Nanobody design against an Acinetobacter DUF4326 domain-containing protein

Target sequence: MSNVLVFLPQEFNCYSKIARKLTRITSFFSNFKLSCPHDPHSLLKQYFAQNTNCTDLIICEEWKNLEYTHVVIFDDGEVFSEEVSFFQKNKIPLRVIPIKITRVINIHHHPKFKNIKKSEEYEYIGRGSIWGNPYAMNGAEQESREEVINKFKYDFDKDILMKAKREDVYHLAGKRLGCFCKPHDCHGDIIAHFLNEWDDGL

Starting nanobody, numbered sequentially along the chain: EVQLQASGGGLVQAGGSLRLSCAASRSLSDFEFMGWYRQAPGKQRELVASINSDGDTYYPDSVKGRFAISRDNAENTVYLQMNSLKPEDTAVYYCNTVTNELEDFWGQGTQVTVSS

Co-folded model of the target and the binder:
Amino acid sequence: MSNVLVFLPQEFNCYSKIARKLTRITSFFSNFKLSCPHDPHSLLKQYFAQNTNCTDLIICEEWKNLEYTHVVIFDDGEVFSEEVSFFQKNKIPLRVIPIKITRVINIHHHPKFKNIKKSEEYEYIGRGSIWGNPYAMNGAEQESREEVINKFKYDFDKDILMKAKREDVYHLAGKRLGCFCKPHDCHGDIIAHFLNEWDDGL
Amino acid sequence: EVQLQASGGGLVQAGGSLRLSCAASRSLSDFEFMGWYRQAPGKQRELVASINSDGDTYYPDSVKGRFAISRDNAENTVYLQMNSLKPEDTAVYYCNTVTNELEDFWGQGTQVTVSS
């Protein structure tokens, strides 16, 4: 009886990639169970509902107590290093699927990025950048944070940003997006959410 | 080119208050970030308060609830109100700005000394 334990980063939200990878990994099983410590975007619930070969889904934070036979880790290189080491030490069948996770950060918590506009791992997205939100909370209209973010989202979704084409956004995939607004919501969350839903086809 | 003039430091008894000022040579609307750092002898410079162009403020846990940053756009000045001061707050305090183009500018330090 195969029981596949799946680890997902909180930010990962691409159903088509999960479904493709899980179906390929489980292609030789006639039936199998899925287990996970958490399923933050209900991706595994969706997979279970749409795939009759998956006979059960078990969500359990105490995953070490489960009788799993195989492990799949969707890994960005940052979140699951302890879990990877644990399964390797115990010689459990392990598949690590590399993924890109885009995250918005406050530059104050990451001084190595101060005064850098972009690099392989980082890009500034605040005012003055091509990704900046032109809508201001303290403008003449006194708009709320939600309102200015929603206006940015509209421009992003319609590919009418002032300084950037949305097709160029894919160069941001997997980067840290720098601003001075976190922990408050900002327009960078729109970009990160889009990229973390994006299926890169790999 | 940005010039920052910091003032308001001094000697104060523990539990006391001080208000620091940082006058900028340009409109505060040119800055994505305005903040106060401090550096005690033998320690690294650390951020103690910031305010961004949208008015979002940030404070580390060591000063949260005791320090308040504010700005006066008409006077191009940023303030740090420091209350309930402790001897551990003794340091040179620096104001800093980052422009919308990520240019980084520092004022000269002002000494704050808190006696027990």

Every structure and binding effect described here was predicted by computation, and none was measured.

Round 1. The substitutions p.Glu32Arg in CDR1 and p.Ser50Asp in CDR2 ranked worse than the starting design. Binder Glu32 had hydrogen-bonded to the backbone of target Arg127 and rested against Phe180, while binder Ser50 grazed target His108. The variant could not be placed reliably. An arginine beside target Arg127 may have been repelled, but the two changes were not separated.

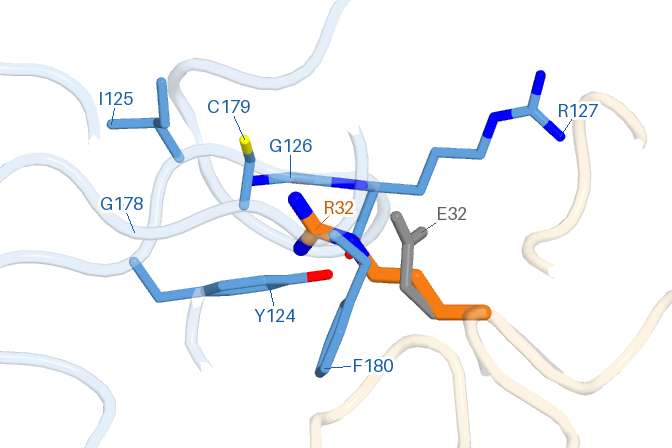
The p.Glu32Arg variant is laid onto the earlier pose near target Arg127 and Phe180, with the old side chain gray, the new one orange and target residues blue. Only one of the repeated predictions is pictured each time, with dashes for its possible hydrogen bonds; only those that persist from model to model count as bonds in the text.

Round 2. In CDR3, p.Glu101Ala with p.Leu102Lys was disfavored by the calculation. Binder Leu102 had lain against target Lys117 and Tyr124, and binder Glu101 had brushed the same lysine. No dependable pose emerged. Removing an acid and adding a base near target Lys117 plausibly made the charges less compatible. The starting sequence remained the working design.

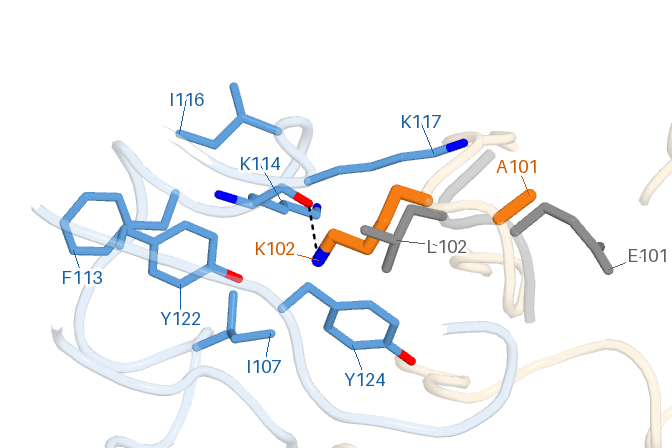
Substitutions p.Glu101Ala and p.Leu102Lys are shown with target Lys114, Lys117 and Tyr124.

Round 3. With p.Ser53Met in CDR2, the modelled interface improved. The binder's serine had hydrogen-bonded to target Arg127; methionine packed against that residue instead and kept the backbone hydrogen bond to target Asn138. Binder Asp54 lost its salt bridge to Arg127 and its bond to Asn138, while binder Asn100 gained backbone hydrogen bonds to target Tyr124 and Gly128. Arginine's long side chain offers a surface for packing, which may explain why methionine suited it. This became the working design.

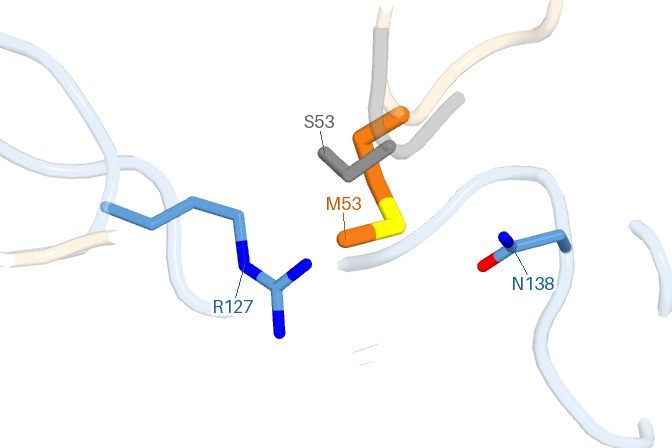
Substitution p.Ser53Met is shown with target Arg127 and Asn138.

Round 4. The CDR1 pair p.Ser29Phe and p.Phe33Tyr ranked better and was carried forward. Binder Ser29 had made no lasting contact, whereas phenylalanine reached target Asn138. Binder Tyr33 lay against both target His108 and Phe180, where the phenylalanine in the working design had touched only Phe180. Binder Ser50 also gained a hydrogen bond to His108, and binder Glu32 met target Tyr124. Broader aromatic coverage probably helped, though neither substitution can be credited alone.

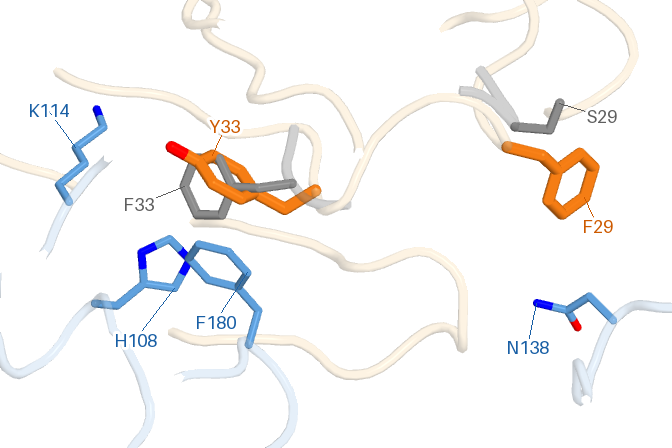
Substitutions p.Ser29Phe and p.Phe33Tyr are shown with target His108, Lys114, Asn138 and Phe180.

Round 5. Together, p.Val98Ile and p.Asn100Asp in CDR3 were predicted to stabilize the complex. Both original residues had only skimmed the target. Binder Ile98, one carbon larger than valine, now reached target Lys114 and Phe180, and binder Asp100 settled against target Arg127 and Gly128. Binder Leu102 gained a backbone hydrogen bond to target Asn115, although binder Glu32 lost its bond to Arg127 and binder Asp104 its packing with Asn115. Closer filling and an acid near a basic loop are both plausible causes. Both substitutions were kept.

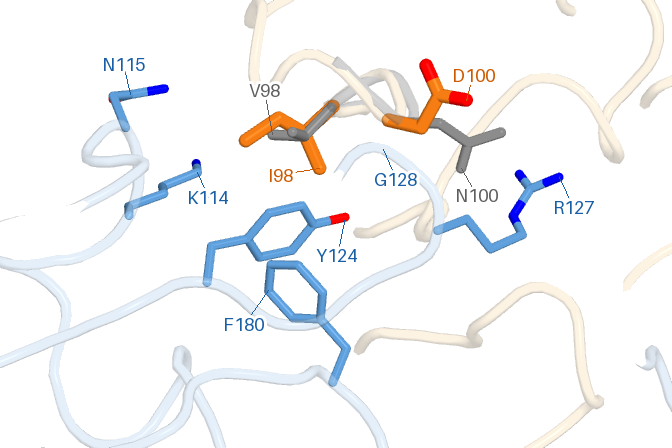
Substitutions p.Val98Ile and p.Asn100Asp are shown with target Lys114, Arg127, Gly128 and Phe180.

Round 6. The calculation favored p.Thr57Leu and p.Tyr58Thr in CDR2 combined with p.Glu101Asp in CDR3. Binder Thr58 preserved the tyrosine's packing against the helical target residues His108 and His109, but hydrogen-bonded to Asn106 on a target strand instead of to His109. Binder Asp101 retained the glutamate's salt bridge to target Lys117, and binder position 57 made no consistent contact either way. Binder Asp104 lost a hydrogen bond to target Asn115. The short hydroxyl side chain at 58 may have fitted better, but its effect was not isolated. All three entered the working design.

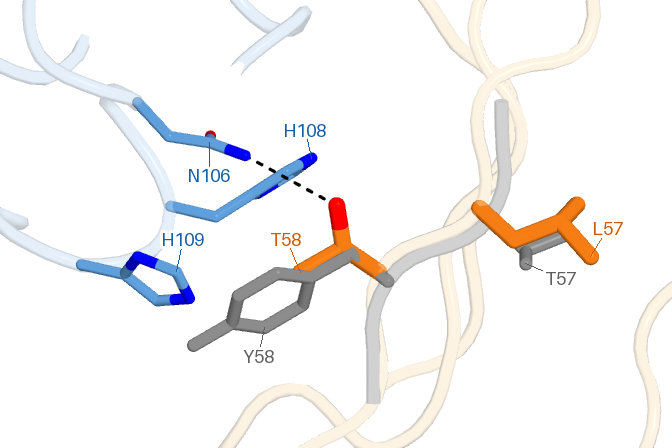
Substitutions p.Thr57Leu and p.Tyr58Thr are shown with target Asn106, His108 and His109.

Round 7. After p.Ile98His in CDR3, the modelled interface deteriorated sharply. The binder's histidine hydrogen-bonded to target Lys114 and Asn115 but gave up the isoleucine's contact with target Phe180, and binder Leu102 lost its backbone bond to Asn115. New hydrogen bonds apparently could not repay the loss of nonpolar packing, and isoleucine stayed.

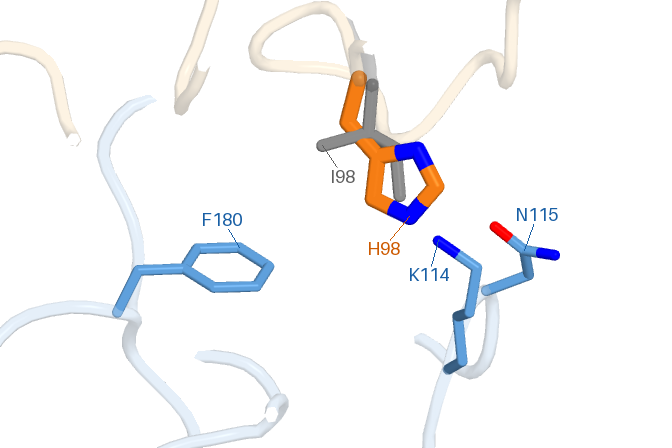
Substitution p.Ile98His is shown with target Lys114, Asn115 and Phe180.

Round 8. Combining p.Asp30Ser in CDR1 with p.Asp54Met in CDR2 ranked far worse. Binder Ser30 just reached target Arg127, where aspartate had no stable partner, and binder position 54 moved its contact from target Met137 to Arg145. Binder Asp100 gained backbone bonds to target Tyr124 and Gly128, but hydrogen bonds were lost from binder Glu32 to target Tyr124 and from binder Tyr33 and Tyr37 to target Lys114. Those losses, or the removal of two acids facing a basic surface, may explain why the pair failed to advance.

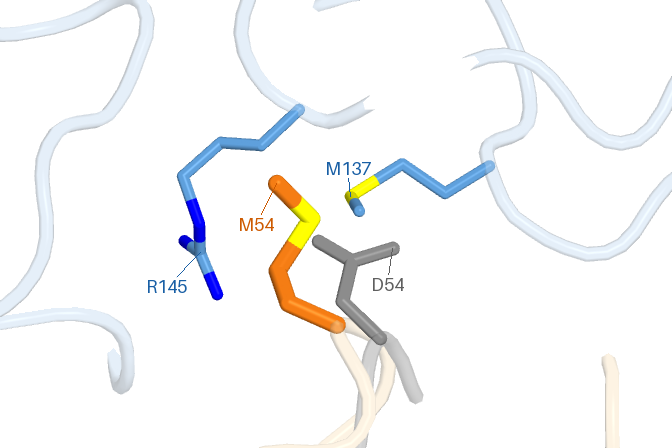
Substitution p.Asp54Met is shown with target Met137 and Arg145.

Round 9. On its own, p.Leu102Ile in CDR3 ranked worse, and leucine was retained. Like leucine, the binder's isoleucine touched target Asn115, Lys117 and Tyr124 and made the backbone bond to Asn115. The only loss was distant, between binder Thr58 and target His109. Branching next to the backbone may have fitted less well, but the contacts did not explain the result.

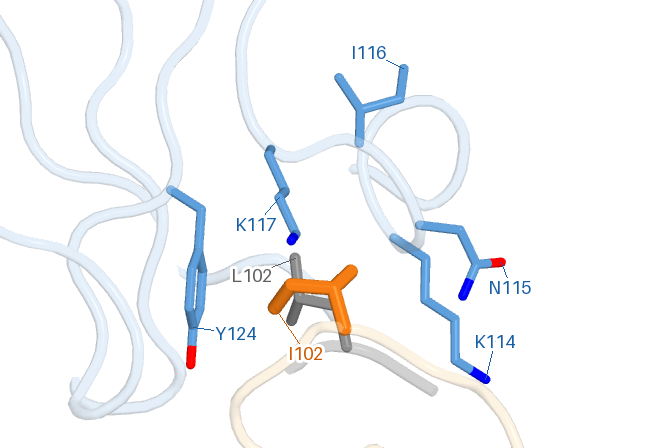
Substitution p.Leu102Ile is shown with target Asn115, Lys117 and Tyr124.

Round 10. Pairing p.Asp30Ser with p.Leu102Ile was also disfavored. Binder Ser30 again grazed target Arg127, and binder Ile102 added target Ile116 to the leucine's partners, without a net benefit. The outcome resembled that of p.Leu102Ile alone, hinting that p.Asp54Met had caused most of the large decline in round 8. The working design stood.

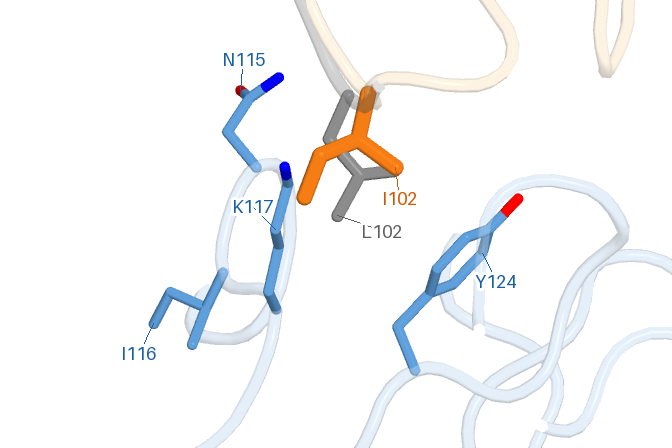
Substitution p.Leu102Ile is shown with target Asn115, Ile116, Lys117 and Tyr124.

Round 11. The CDR3 substitutions p.Thr99Ser and p.Leu102Ile were predicted to destabilize the complex greatly and were dropped. The model found no trustworthy placement for the binder. Since p.Leu102Ile alone had been less damaging, p.Thr99Ser probably added to the harm. Binder Thr99 had no regular target contact, so it may have supported the loop's shape.

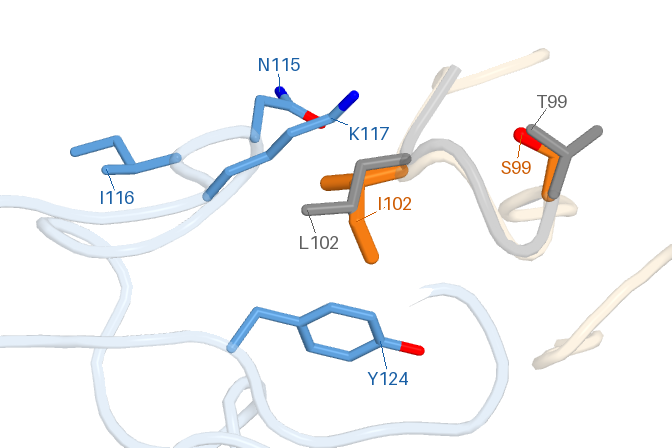
Substitutions p.Thr99Ser and p.Leu102Ile are shown with target Asn115, Lys117 and Tyr124.

Round 12. A variant carrying p.Phe31Ile in CDR1 and p.Leu102Val in CDR3 ranked much worse and was set aside. Binder position 31 had no persistent contact before or after, binder Val102 kept all of leucine's partners, and binder Asn96 even gained a hydrogen bond to target Lys114. The contacts left the decline unexplained. Valine may have filled the site less fully, or Phe31 may have braced CDR1.

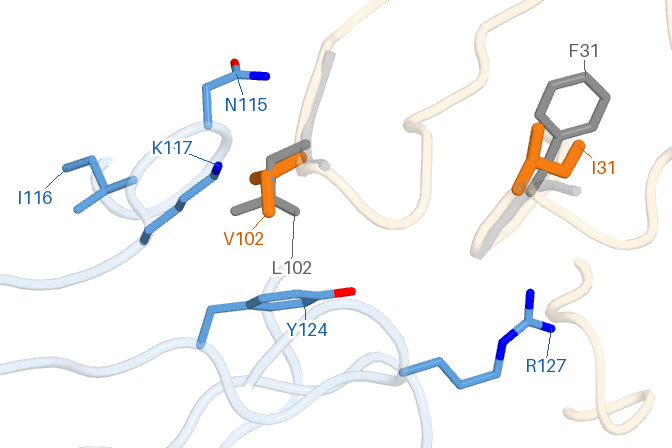
Substitutions p.Phe31Ile and p.Leu102Val are shown with target Asn115, Lys117, Tyr124 and Arg127.

Round 13. The calculation strongly disfavored p.Asn52Gln in CDR2. Binder Asn52 had nestled against target Phe180 and hydrogen-bonded to its backbone; with glutamine, the pose became uncertain. The amide was conserved but sat one carbon farther out, suggesting that this contact needed a precise reach. Asparagine stayed.

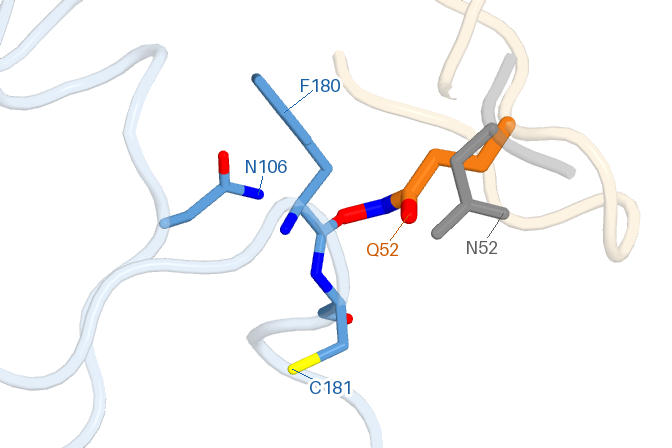
Substitution p.Asn52Gln is shown with target Asn106, Phe180 and Cys181.

Round 14. With p.Glu32Met in CDR1 and p.Asp100Ile in CDR3, the modelled interface deteriorated severely. The binder adopted a different pose. Its Met32 still touched target Tyr124 but lacked the glutamate's hydrogen bond there and its contact with target Phe180. Binder Ile100 left target Gly128 and only brushed Asn115. The two acids may have helped orient the binder, though their roles were not separated, and both were retained.

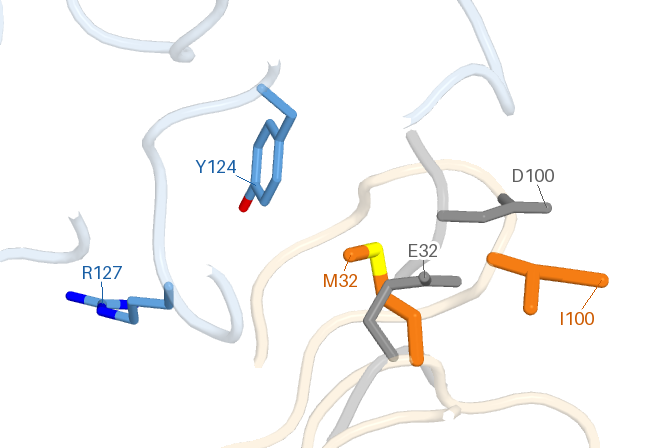
Substitutions p.Glu32Met and p.Asp100Ile are shown with target Tyr124 and Arg127, the old binder laid onto the new pose.

Round 15. The CDR2 substitution p.Asn52Ile ranked far worse than the working design and was discarded. No reliable pose was obtained. Isoleucine's side chain cannot reproduce the hydrogen bond from binder Asn52 to the backbone of target Phe180. Taken with the glutamine result, this suggested that both polarity and length mattered.

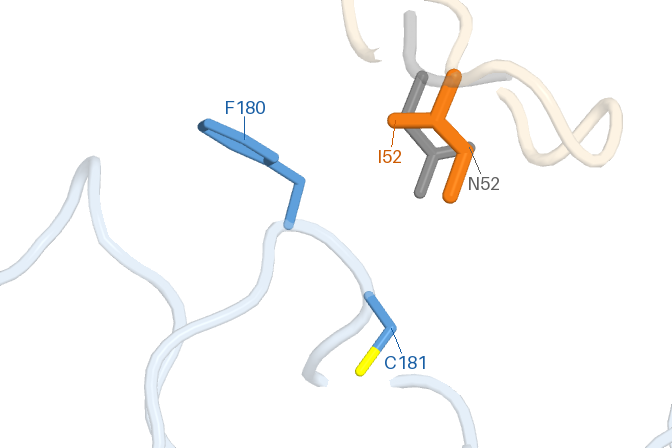
Substitution p.Asn52Ile is shown with target Phe180 and Cys181.

Round 16. Introducing p.Phe29Arg in CDR1 and p.Asp104Ile in CDR3 was predicted to destabilize the complex markedly. Binder Arg29 hydrogen-bonded to the backbone of target Asn138, replacing the phenylalanine's packing there and its backbone bond to target Arg127. Binder Ile104 forfeited the salt bridge to target Lys114. Binder Tyr33 and Tyr37 also lost their bonds to Lys114, and binder Glu32 its bond to target Tyr124. Gains by binder Asp54 and Asp100, including a salt bridge from Asp54 to target Arg145, did not compensate. As in round 8, a large decline accompanied disruption around Lys114, and neither substitution was kept.

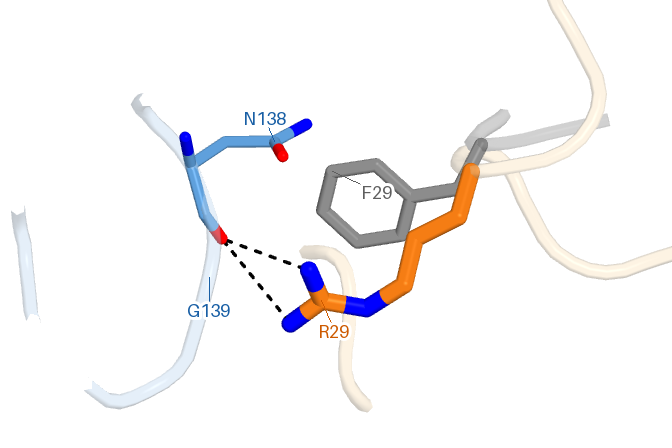
Substitution p.Phe29Arg is shown with target Asn138 and Gly139.

The best design was the one from round 6, carrying p.Ser29Phe, p.Phe33Tyr, p.Ser53Met, p.Thr57Leu, p.Tyr58Thr, p.Val98Ile, p.Asn100Asp and p.Glu101Asp. It ranked far better than the start, and its interface was predicted with moderate confidence.

Final sequence: EVQLQASGGGLVQAGGSLRLSCAASRSLFDFEYMGWYRQAPGKQRELVASINMDGDLTYPDSVKGRFAISRDNAENTVYLQMNSLKPEDTAVYYCNTITDDLEDFWGQGTQVTVSS

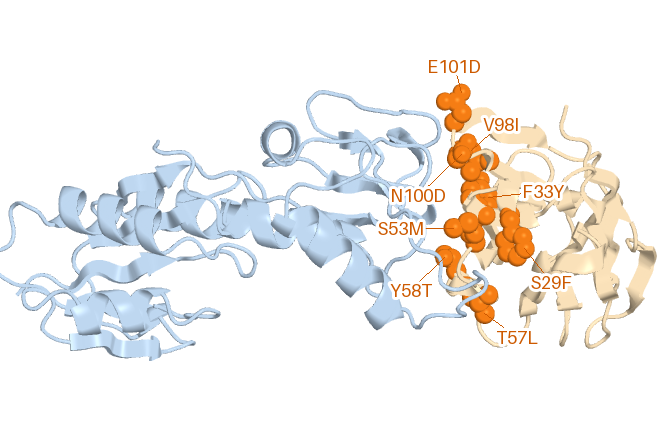
The whole final complex is shown with the target pale blue, the binder pale orange and side chains that differ from the start as orange spheres.

The predictions favored a binder that surrounded target Phe180, using a short amide at binder position 52 for its backbone, aliphatic Ile98 and aromatic Tyr33. They favored Met53 against target Arg127 and Leu102 against target Lys117 and Tyr124. Phe29 at target Asn138 and Thr58 at target Asn106 were favored as parts of combinations. The target's basic residues were met by binder acids, with Asp56 at Arg145, Asp101 at Lys117 and Asp104 at Lys114, a lysine also held by binder Tyr33 and Tyr37. Binder Glu32 and Asp100 covered target Tyr124 and Gly128.

The calculations argued against lengthening Asn52 or making it nonpolar, putting histidine at 98, and replacing Leu102 even with a close relative. Every combination that added a positive charge or exchanged an acid for a nonpolar residue was disfavored. Binder Thr99, and possibly Phe31, also appeared worth preserving despite making no lasting contact with the target.